The target is the anti-RNA polymerase sigma 70 factor from unclassified Gammaproteobacteria.

Target sequence: MLKQTESKTQHWGKVDQLIEGWLKERQDLIILYCAVDGLKEFAPNDTPISVKLQAFSQLLIDYVSAGHFEIYDELTQEAEEFKDDYSGLVNTILPRIQESTELALDFNDKYANLELCIESLHQVATDLSLLGEKMVDRFELEDQMIDVLHTRHREMVA

Starting minibinder: SSSLRRMLSEALEVVDEYLEAIENGDADDDNIPGFSEETLESAKAMIQLWLDRIDREEEEEEEQ

Here is the predicted structure of the unmutated complex.
């Protein structure tokens, strides 16, 4: 029986490319957050805040979904391949990540639909502030997982 | 915080790269996904405002 095998270096590289694309999406999310947040701090530009809030909400859900349905699974699979004892780290981090996921879903419920967005605009400064705080916490936890479960393996596959 | 400062500084670098690409005529959907120049300039202004606020808050905490 012929079986094509992938080296650990090739597999690590594929996961690294996946993470790189996801972190690019994170950067775009941060940029769009700041653009939307700036609308409450500066004179209005030509684009209504509701359009930018809808775009932000869509990117937010895409980012959060990719984390839960793809990235975290790939990181734990890699940790198993390198025989890391990762359960303590993951069991500590994932419940805290879930908190920000629930907040992101609540945000999307308010701001992804035009009619609901208009009804919720009186709350938008408070909602953005809380979401931003929790998303920064999430990013730090995700970076810790990436470092421990993926980045530290780089020298082991070189 | 230092973590927030780092994230905002990195985002500012990306915004500047996107704005340079627009200026040079290199912009397309693959390298600037859905960001108008207006959106990028708004983001840049807000990022700089947040960085300034972080600097002030850290100075006040150090003085206490």
């Amino acid at each position: 029986m012929l079986k094509q095998t992938e080296s650990k270096t090739q597999h690590w590289g594929k996961v690294d490319q996946l993470i790189e694309g996801w972190l690019k999406e994170r950067q775009d999310l941060i940029i769009l957050y700041c653009a939307v947040d700036g609308l409450k701090e500066f004179a209005p530009n030509d684009t209504p805040i509701s359009v930018k809030l809808q775009a932000f909400s869509q990117l937010l859900i895409d980012y959060v979904s990719a984390g839960h349905f793809e990235i975290y699974d790939e990181l734990t699979q890699e940790a198993e391949e390198f025989k890391d004892d990762y359960s303590g780290l993951v069991n500590t981090i994932l419940p805290r990540i879930q908190e920000s996921t629930e907040l992101a879903l609540d945000f999307n419920d308010k701001y992804a639909n035009l009619e609901l967005c208009i009804e919720s605009l009186h709350q938008v400064a408070t909602d953005l502030s809380l979401l931003g705080e929790k998303m920064v916490d999430r990013f730090e936890l995700e970076d810790q997982m990436i470092d421990v479960l993926h980045t530290r393996h780089r020298e082991m596959v070189a | 915080s230092s973590s927030l400062r780092r994230m905002l500084s990195e985002a500012l670098e990306v915004v500047d790269e996107y704005l340079e690409a627009i200026e040079n005529g290199d912009a397309d959907d693959d390298n600037i996904p859905g960001f108008s120049e207006e959106t990028l300039e708004s983001a840049k202004a807000m990022i700089q405002l947040w960085l300034d606020r972080i600097d002030r808050e850290e100075e006040e905490e150090e003085e206490q």

All structures and effects on binding here are computed, not measured, and reflect how a structure prediction model judges the interface.

## Step 1: E10N/E38H

E10N/E38H underperforms the starting design in silico, so the start remains the template, the design on which new mutations are made. In helix 2, binder E38 lies against target N45 and D46 and hydrogen-bonds to T47. Histidine keeps only the D46 contact. Losing that bond may outweigh both the relief of charge repulsion with D46 and a new backbone hydrogen bond from binder N10 to target Q27.

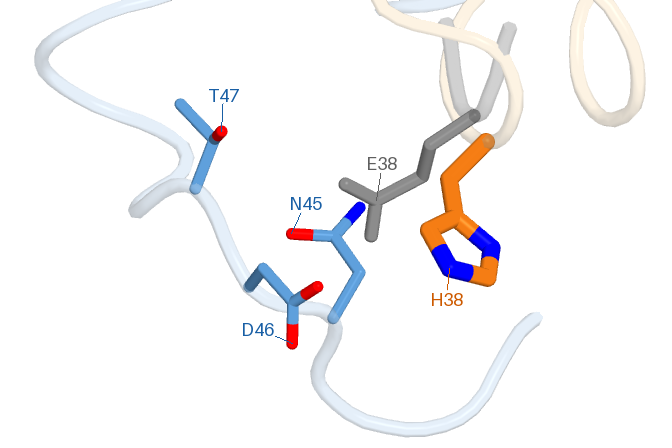
E38H near target N45, D46 and T47, with the old side chain gray, the new one orange and target residues blue. Here and below, any dashes link polar atoms that lie close in one sampled model; some don't hold up in repeat predictions, and the text doesn't count them.

## Step 2: E10L/A11V

Predicted affinity falls sharply with E10L/A11V. In helix 1, binder A11 rests on target I30, and valine reaches Q27 and I31 as well. Position 10 only grazes target Q27 either way. More contact need not mean a better fit: the branched valine may crowd a closely packed spot.

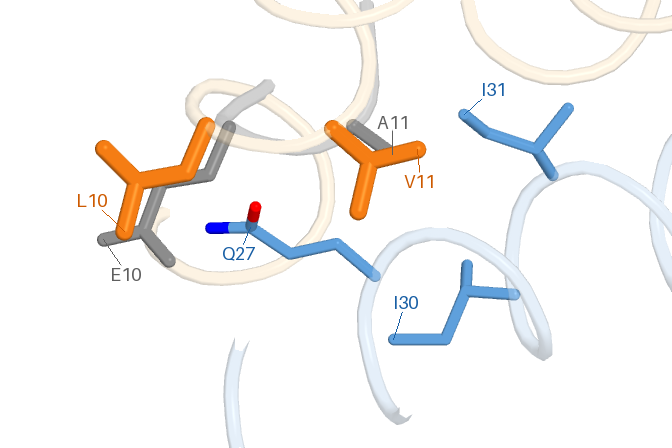
A11V and E10L beside target Q27, I30 and I31.

## Step 3: M7F/E10T/A45L/W50E

M7F/E10T/A45L/W50E is a predicted loss. The binder docks differently: its position 7 leaves target V136 and F139 for E41 and F42, while position 45 moves from target F42 to V136. Binder E50 hydrogen-bonds to target Q27, and binder T10 makes no lasting contact. With the whole pose changed, no single mutation can be blamed.

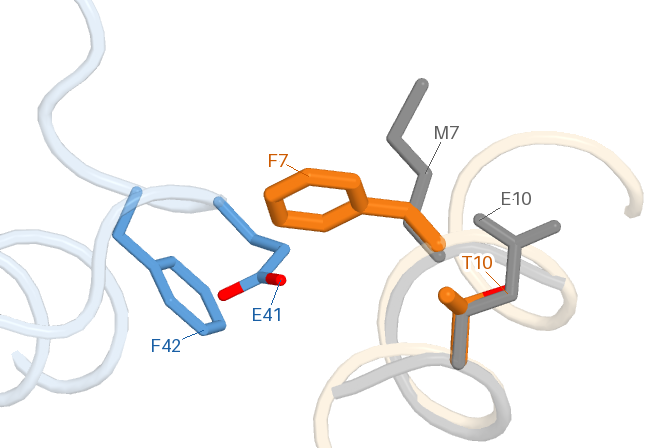
M7F and E10T with target E41 and F42, the old binder laid onto the new pose.

## Step 4: S3Y/F35Y/E38S/M46F

By the score, S3Y/F35Y/E38S/M46F is inferior. Binder Y3 spreads across target V136, F139, E140 and D143, binder Y35 bonds to the backbone of target D28, and position 46 trades target E41 for Y33. However, binder S38 lacks the bond to target T47, and binder Y18 and A43 slip off target I31. These losses may outweigh the added aromatic contacts.

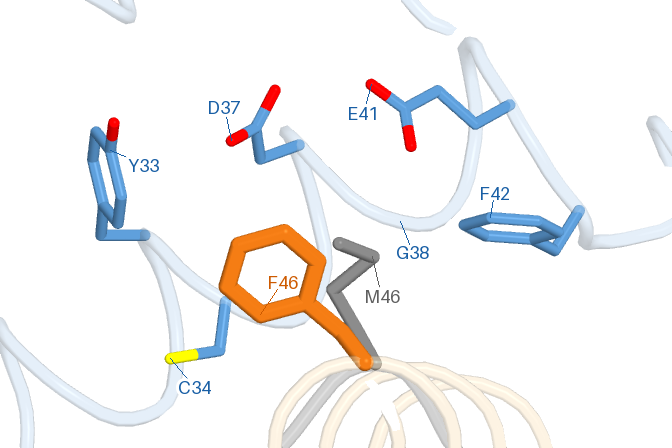
M46F among target Y33, C34, D37, G38, E41 and F42.

## Step 5: M7Y/S42N/M46H/I47L

M7Y/S42N/M46H/I47L outperforms the template in silico and replaces it. Binder Y7 keeps methionine's packing on target V136 and F139, extends it to E140 and D143, and hydrogen-bonds to D143 and the backbone of F139 and E140. A ring tipped with a hydroxyl plausibly suits this hydrophobic patch and its polar rim.

In helix 2, binder H46 gives up target E41 but hydrogen-bonds to D37. Binder L47 stays on target C34, while binder N42 makes only glancing contacts. Y7 gains the most interactions, but credit belongs to the set.

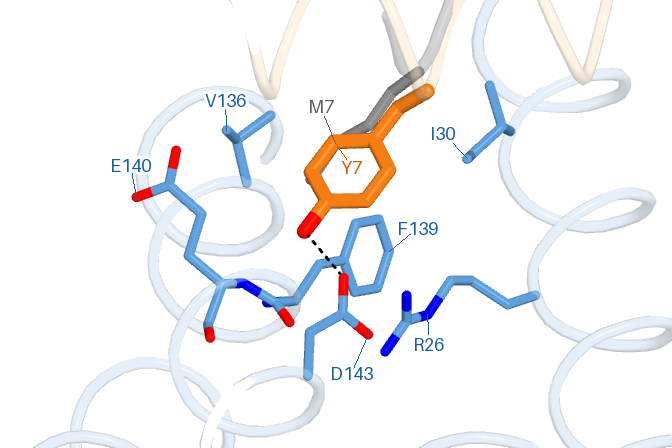
M7Y among target R26, I30, V136, F139, E140 and D143.

## Step 6: Y7D/L47I

Y7D/L47I brings a large predicted loss. Binder D7 touches target I30 and forms a salt bridge with R26, but it forfeits the tyrosine's network and puts a negative charge beside target D143. Binder position 47 still meets target C34, so the aspartate is the likelier cause.

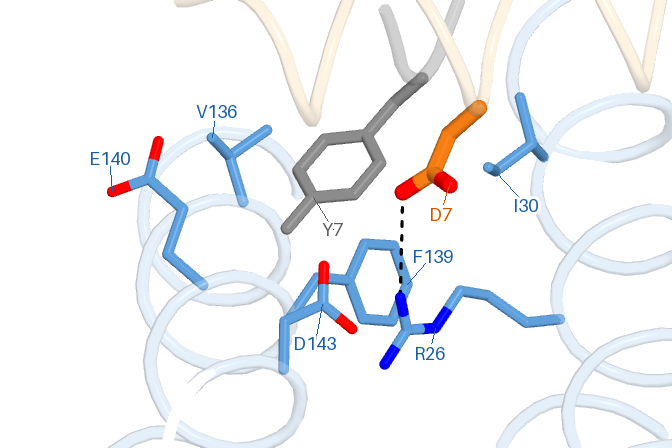
Y7D among target R26, I30, V136, F139, E140 and D143.

## Step 7: Y7D/E10Q/H46M/W50L

With Y7D/E10Q/H46M/W50L, predicted affinity falls. Binder D7 again pairs with target R26 while sitting near D143. The other mutations remove hydrogen bonds to target Q27 and D37 and most of the tryptophan's packing on target Y33 and C34. The contacts do not explain why this loss is milder than in step 6.

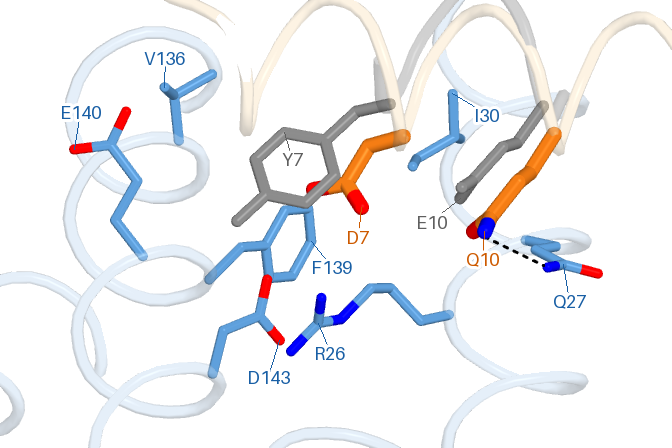
Y7D and E10Q with target R26, Q27, I30, V136, F139, E140 and D143.

## Step 8: A11Y/V15Y

A11Y/V15Y is far inferior by the score, and the binder can no longer be placed reliably. In the template, binder A11 and V15 sit against target I30 and I31. Two large rings probably cannot fit where the helices approach so closely.

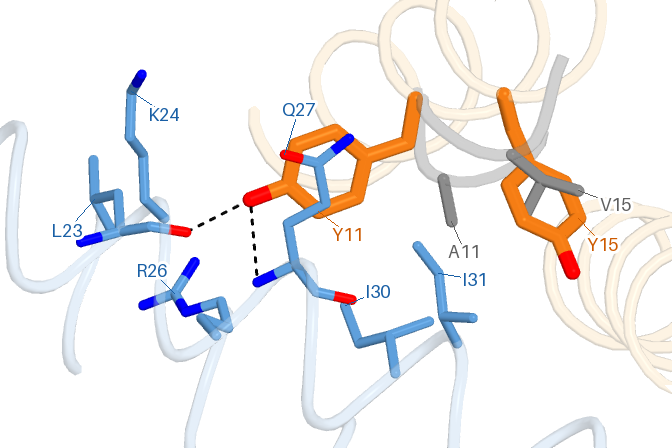
A11Y and V15Y with target L23, K24, R26, Q27, I30 and I31.

## Step 9: L8F/A11K/P33R/T39L

L8F/A11K/P33R/T39L underperforms badly in silico, leaving no trustworthy pose to inspect. In the template, binder L8 and A11 face target I30, binder P33 meets target D28, and binder T39 brushes target L32, A35 and K52. Every replacement is larger, and a long, charged lysine against hydrophobic I30 seems especially unsuitable.

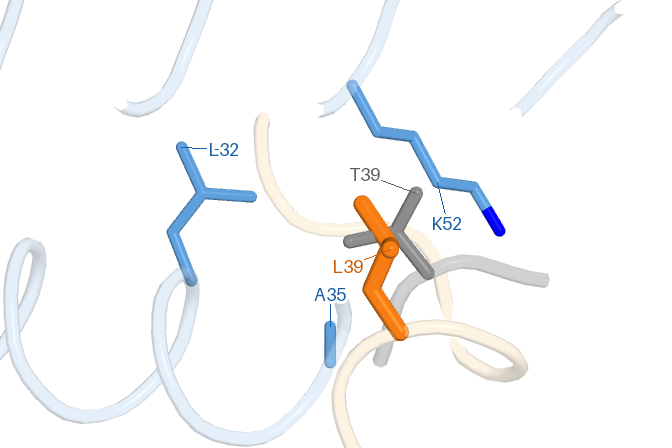
T39L near target L32, A35 and K52.

## Step 10: F35V/A43G

Predicted affinity rises with F35V/A43G, which becomes the template. In the binder's loop, F35 covers target D28, I31 and L32, whereas valine keeps only L32. Binder G43 merely skims target I31, C34 and A35, where alanine packs.

Elsewhere, binder Y18 gains packing on target K24 and D28, and binder I32 takes over from P33 against D28, although binder H46 leaves target G38. Trimming bulk may let neighboring residues settle better, but the two mutations cannot be separated.

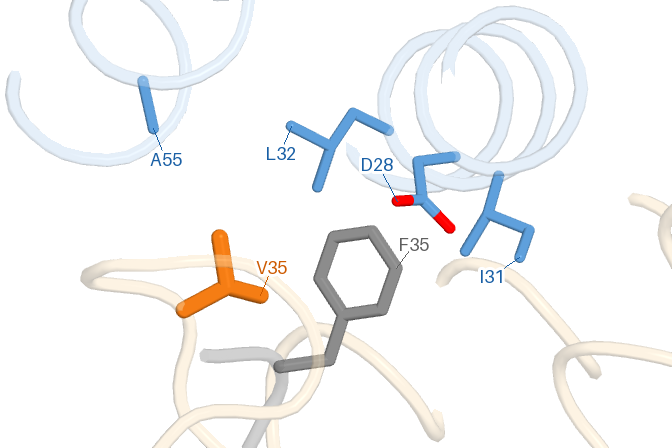
F35V beside target D28, I31, L32 and A55.

## Step 11: S1A/V14A/E38L/L40D

S1A/V14A/E38L/L40D gives a steep predicted loss and an uncertain docking. In the template, binder E38 hydrogen-bonds to target T47 and forms a salt bridge with K52, which a leucine side chain cannot do. V14A shrinks a side chain that rests on target K24, Q27 and I31, and L40D brings charge near I31. Any of these could contribute, while binder S1 is peripheral.

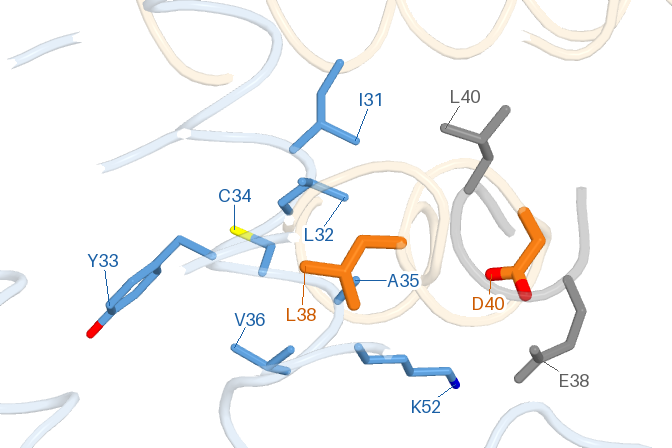
E38L and L40D laid onto the earlier pose, with target I31, L32, Y33, C34, A35, V36 and K52.

## Step 12: L4A/Y7E/V15T/N42E

L4A/Y7E/V15T/N42E greatly underperforms in silico. Like aspartate, binder E7 bridges to target R26 but lies near D143, and binder S3 and R6 lose contacts with target E140 and D143. Binder A4 and T15 draw away from target V136 and I31. A new salt bridge from binder E42 to target K52, plus a hydrogen bond to N45, apparently cannot compensate.

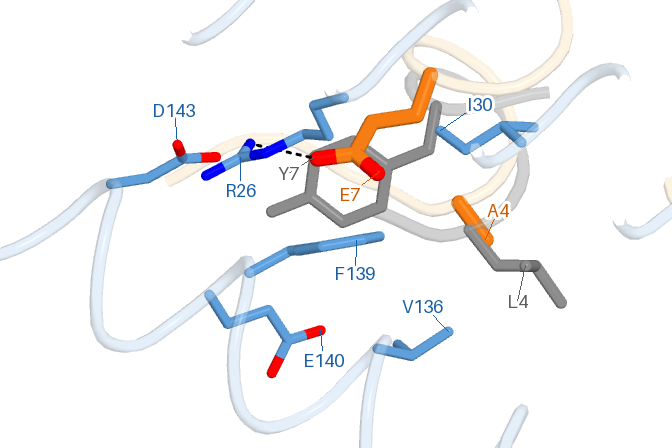
Y7E and L4A with target R26, I30, V136, F139, E140 and D143.

## Step 13: T39W/H46I

Predicted affinity falls steeply for T39W/H46I. Binder W39 adds packing on target L32 and A35, but its neighbor E38 loses its hold on target D46 and T47, perhaps displaced by the ring. Binder I46 also lacks histidine's hydrogen bond to the backbone of target D37. Extra hydrophobic surface seems a poor exchange for these polar links.

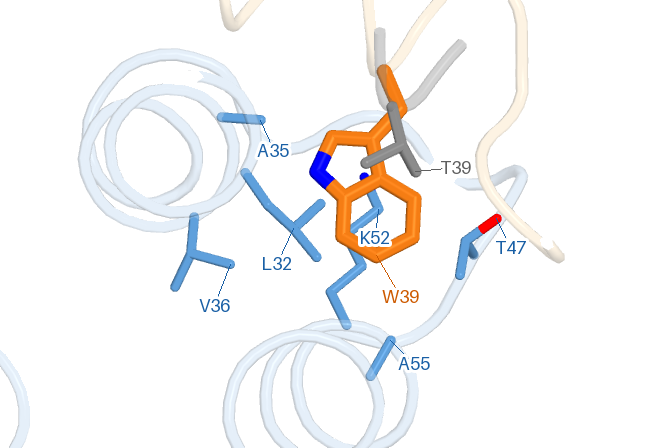
T39W among target L32, A35, V36, T47, K52 and A55.

## Step 14: V15A/Y18R

V15A/Y18R is about level by the score, and the template stays. Binder A15 still reaches target I31. Binder R18 replaces tyrosine's packing and hydrogen bond with a salt bridge to target D28, while approaching the like-charged K24. Binder L47 gains target I31, and binder E38 loses some contacts. The gains and losses may roughly cancel.

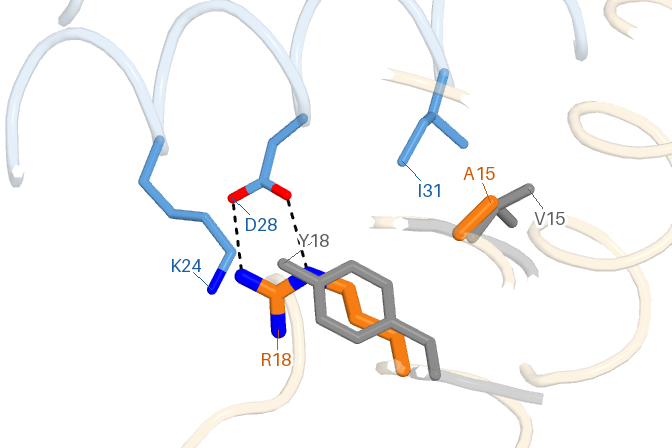
Y18R and V15A beside target K24, D28 and I31.

## Step 15: E61A/E62A

E61A/E62A leaves predicted affinity essentially unchanged and is not kept. Both positions lie at the far end of the binder's helix 2 and make no lasting target contact before or after, which fits the neutral result.

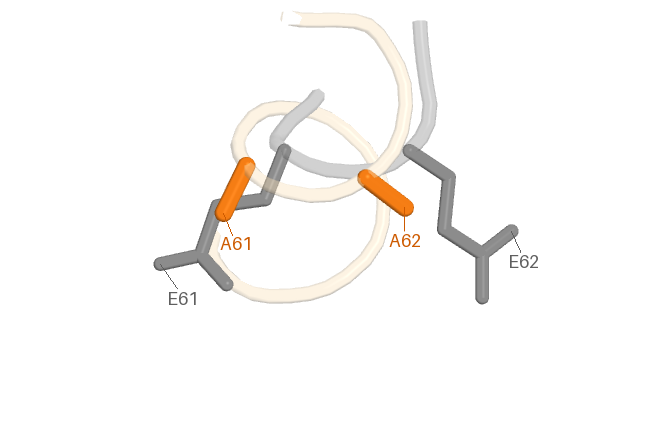
E61A and E62A, with no target residue close enough to draw.

## Step 16: L4V/Y18R/T39Q/N42Y

L4V/Y18R/T39Q/N42Y is markedly inferior by the score, with no dependable binding mode. Y18R is tolerated alongside V15A in step 14, so suspicion falls more on the others. Binder T39 and N42 lie against target K52 and A35, where larger side chains may crowd the start of helix 2.

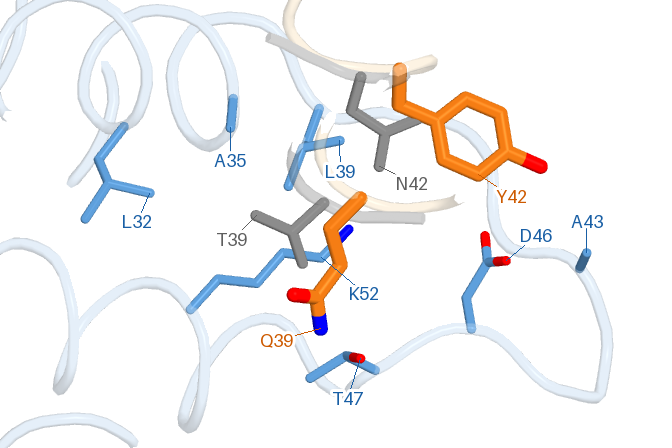
T39Q and N42Y laid onto the earlier pose, with target L32, A35, L39, A43, D46, T47 and K52.

## Step 17: V35A/E38I

For V35A/E38I the predicted loss is large, and the binder's placement is unresolved. Alanine may be too short to reach target L32 as binder V35 does. Isoleucine, like leucine in step 11, cannot reproduce the polar bonds from binder E38 to target T47 and K52.

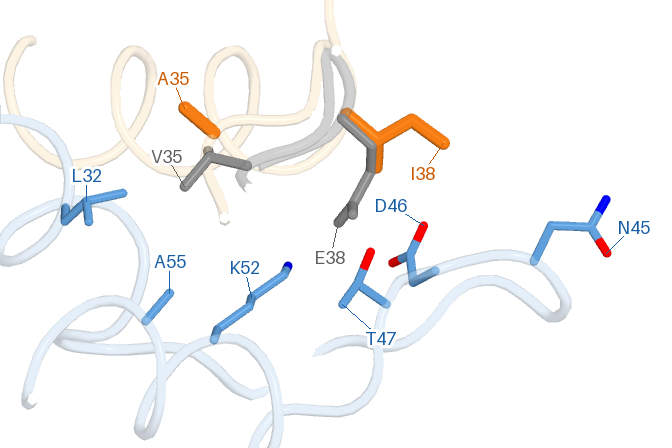
E38I and V35A laid onto the earlier pose, with target L32, N45, D46, T47, K52 and A55.

## Step 18: L8M/E38P/T39D/L47V

L8M/E38P/T39D/L47V underperforms by a wide margin in silico and yields no credible complex. Proline removes the binder's E38 carboxylate, T39D adds an acid in the region of target D46, and L47V shortens a side chain resting on target C34. Losing E38 is a plausible cause, though it is not isolated.

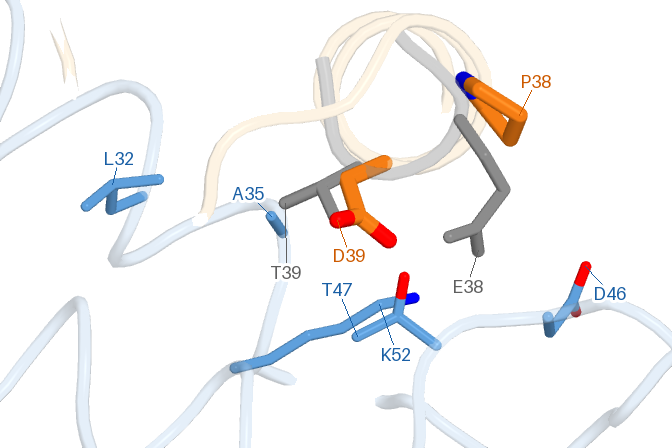
T39D and E38P laid onto the earlier pose, with target L32, A35, D46, T47 and K52.

## Step 19: L8W/I32N/G43Y/L47K

With L8W/I32N/G43Y/L47K, predicted affinity falls heavily and no reliable pose emerges. Binder L8 and G43 face the target helix around I30, I31 and C34, probably leaving little room for rings. The other mutations put polar groups where binder I32 meets target D28 and L32 and where binder L47 meets target C34.

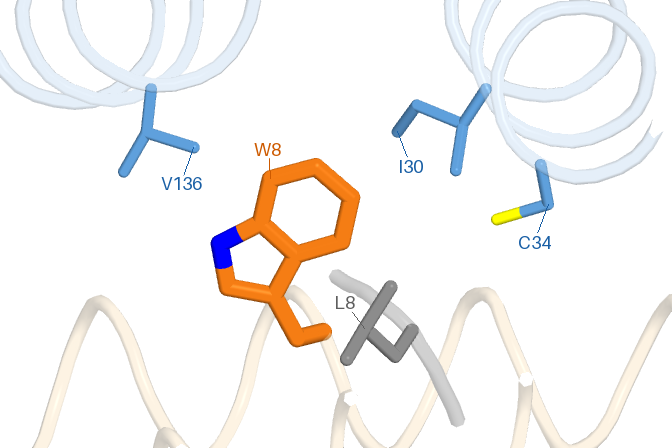
L8W near target I30, C34 and V136.

## What the target wants

The best design is the template from step 10, carrying M7Y/F35V/S42N/A43G/M46H/I47L. It is far superior to the start by the score, and its interface is predicted with confidence.

Final sequence: SSSLRRYLSEALEVVDEYLEAIENGDADDDNIPGVSEETLENGKAHLQLWLDRIDREEEEEEEQ

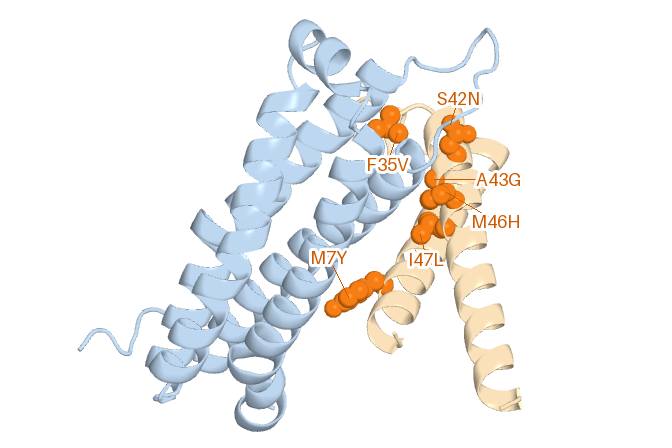
The whole final complex, with the target pale blue, the binder pale orange and side chains that differ from the start as orange spheres.

Because mutations always come in groups, preferences at single positions are inferences. On the binder's helix 1, the predictions favor tyrosine at 7, covering target V136 and F139 and bonding to the acidic rim at E140 and D143, with support from binder S3 and R6. They favor compact nonpolar residues at binder 11, 14 and 15 against target I30 and I31. Binder 18 suits a partner for target D28, either tyrosine or, alongside A15, arginine.

In the binder's loop and helix 2, the predictions favor I32 and V35 against target L32, together with a tiny residue at 43. They also favor glutamate at 38 for target T47 and K52, threonine at 39, a hydrogen-bonding residue such as histidine at 46 for target D37, and an aliphatic side chain at 47 for target C34.

Designs fare worse in silico when they put an acid at binder 7, enlarge 11, replace E38 or T39, or push large rings into 8, 15 or 43. Added contacts seldom bring a predicted gain when they come at the expense of close helix packing or the hydrogen bonds at either end of the interface.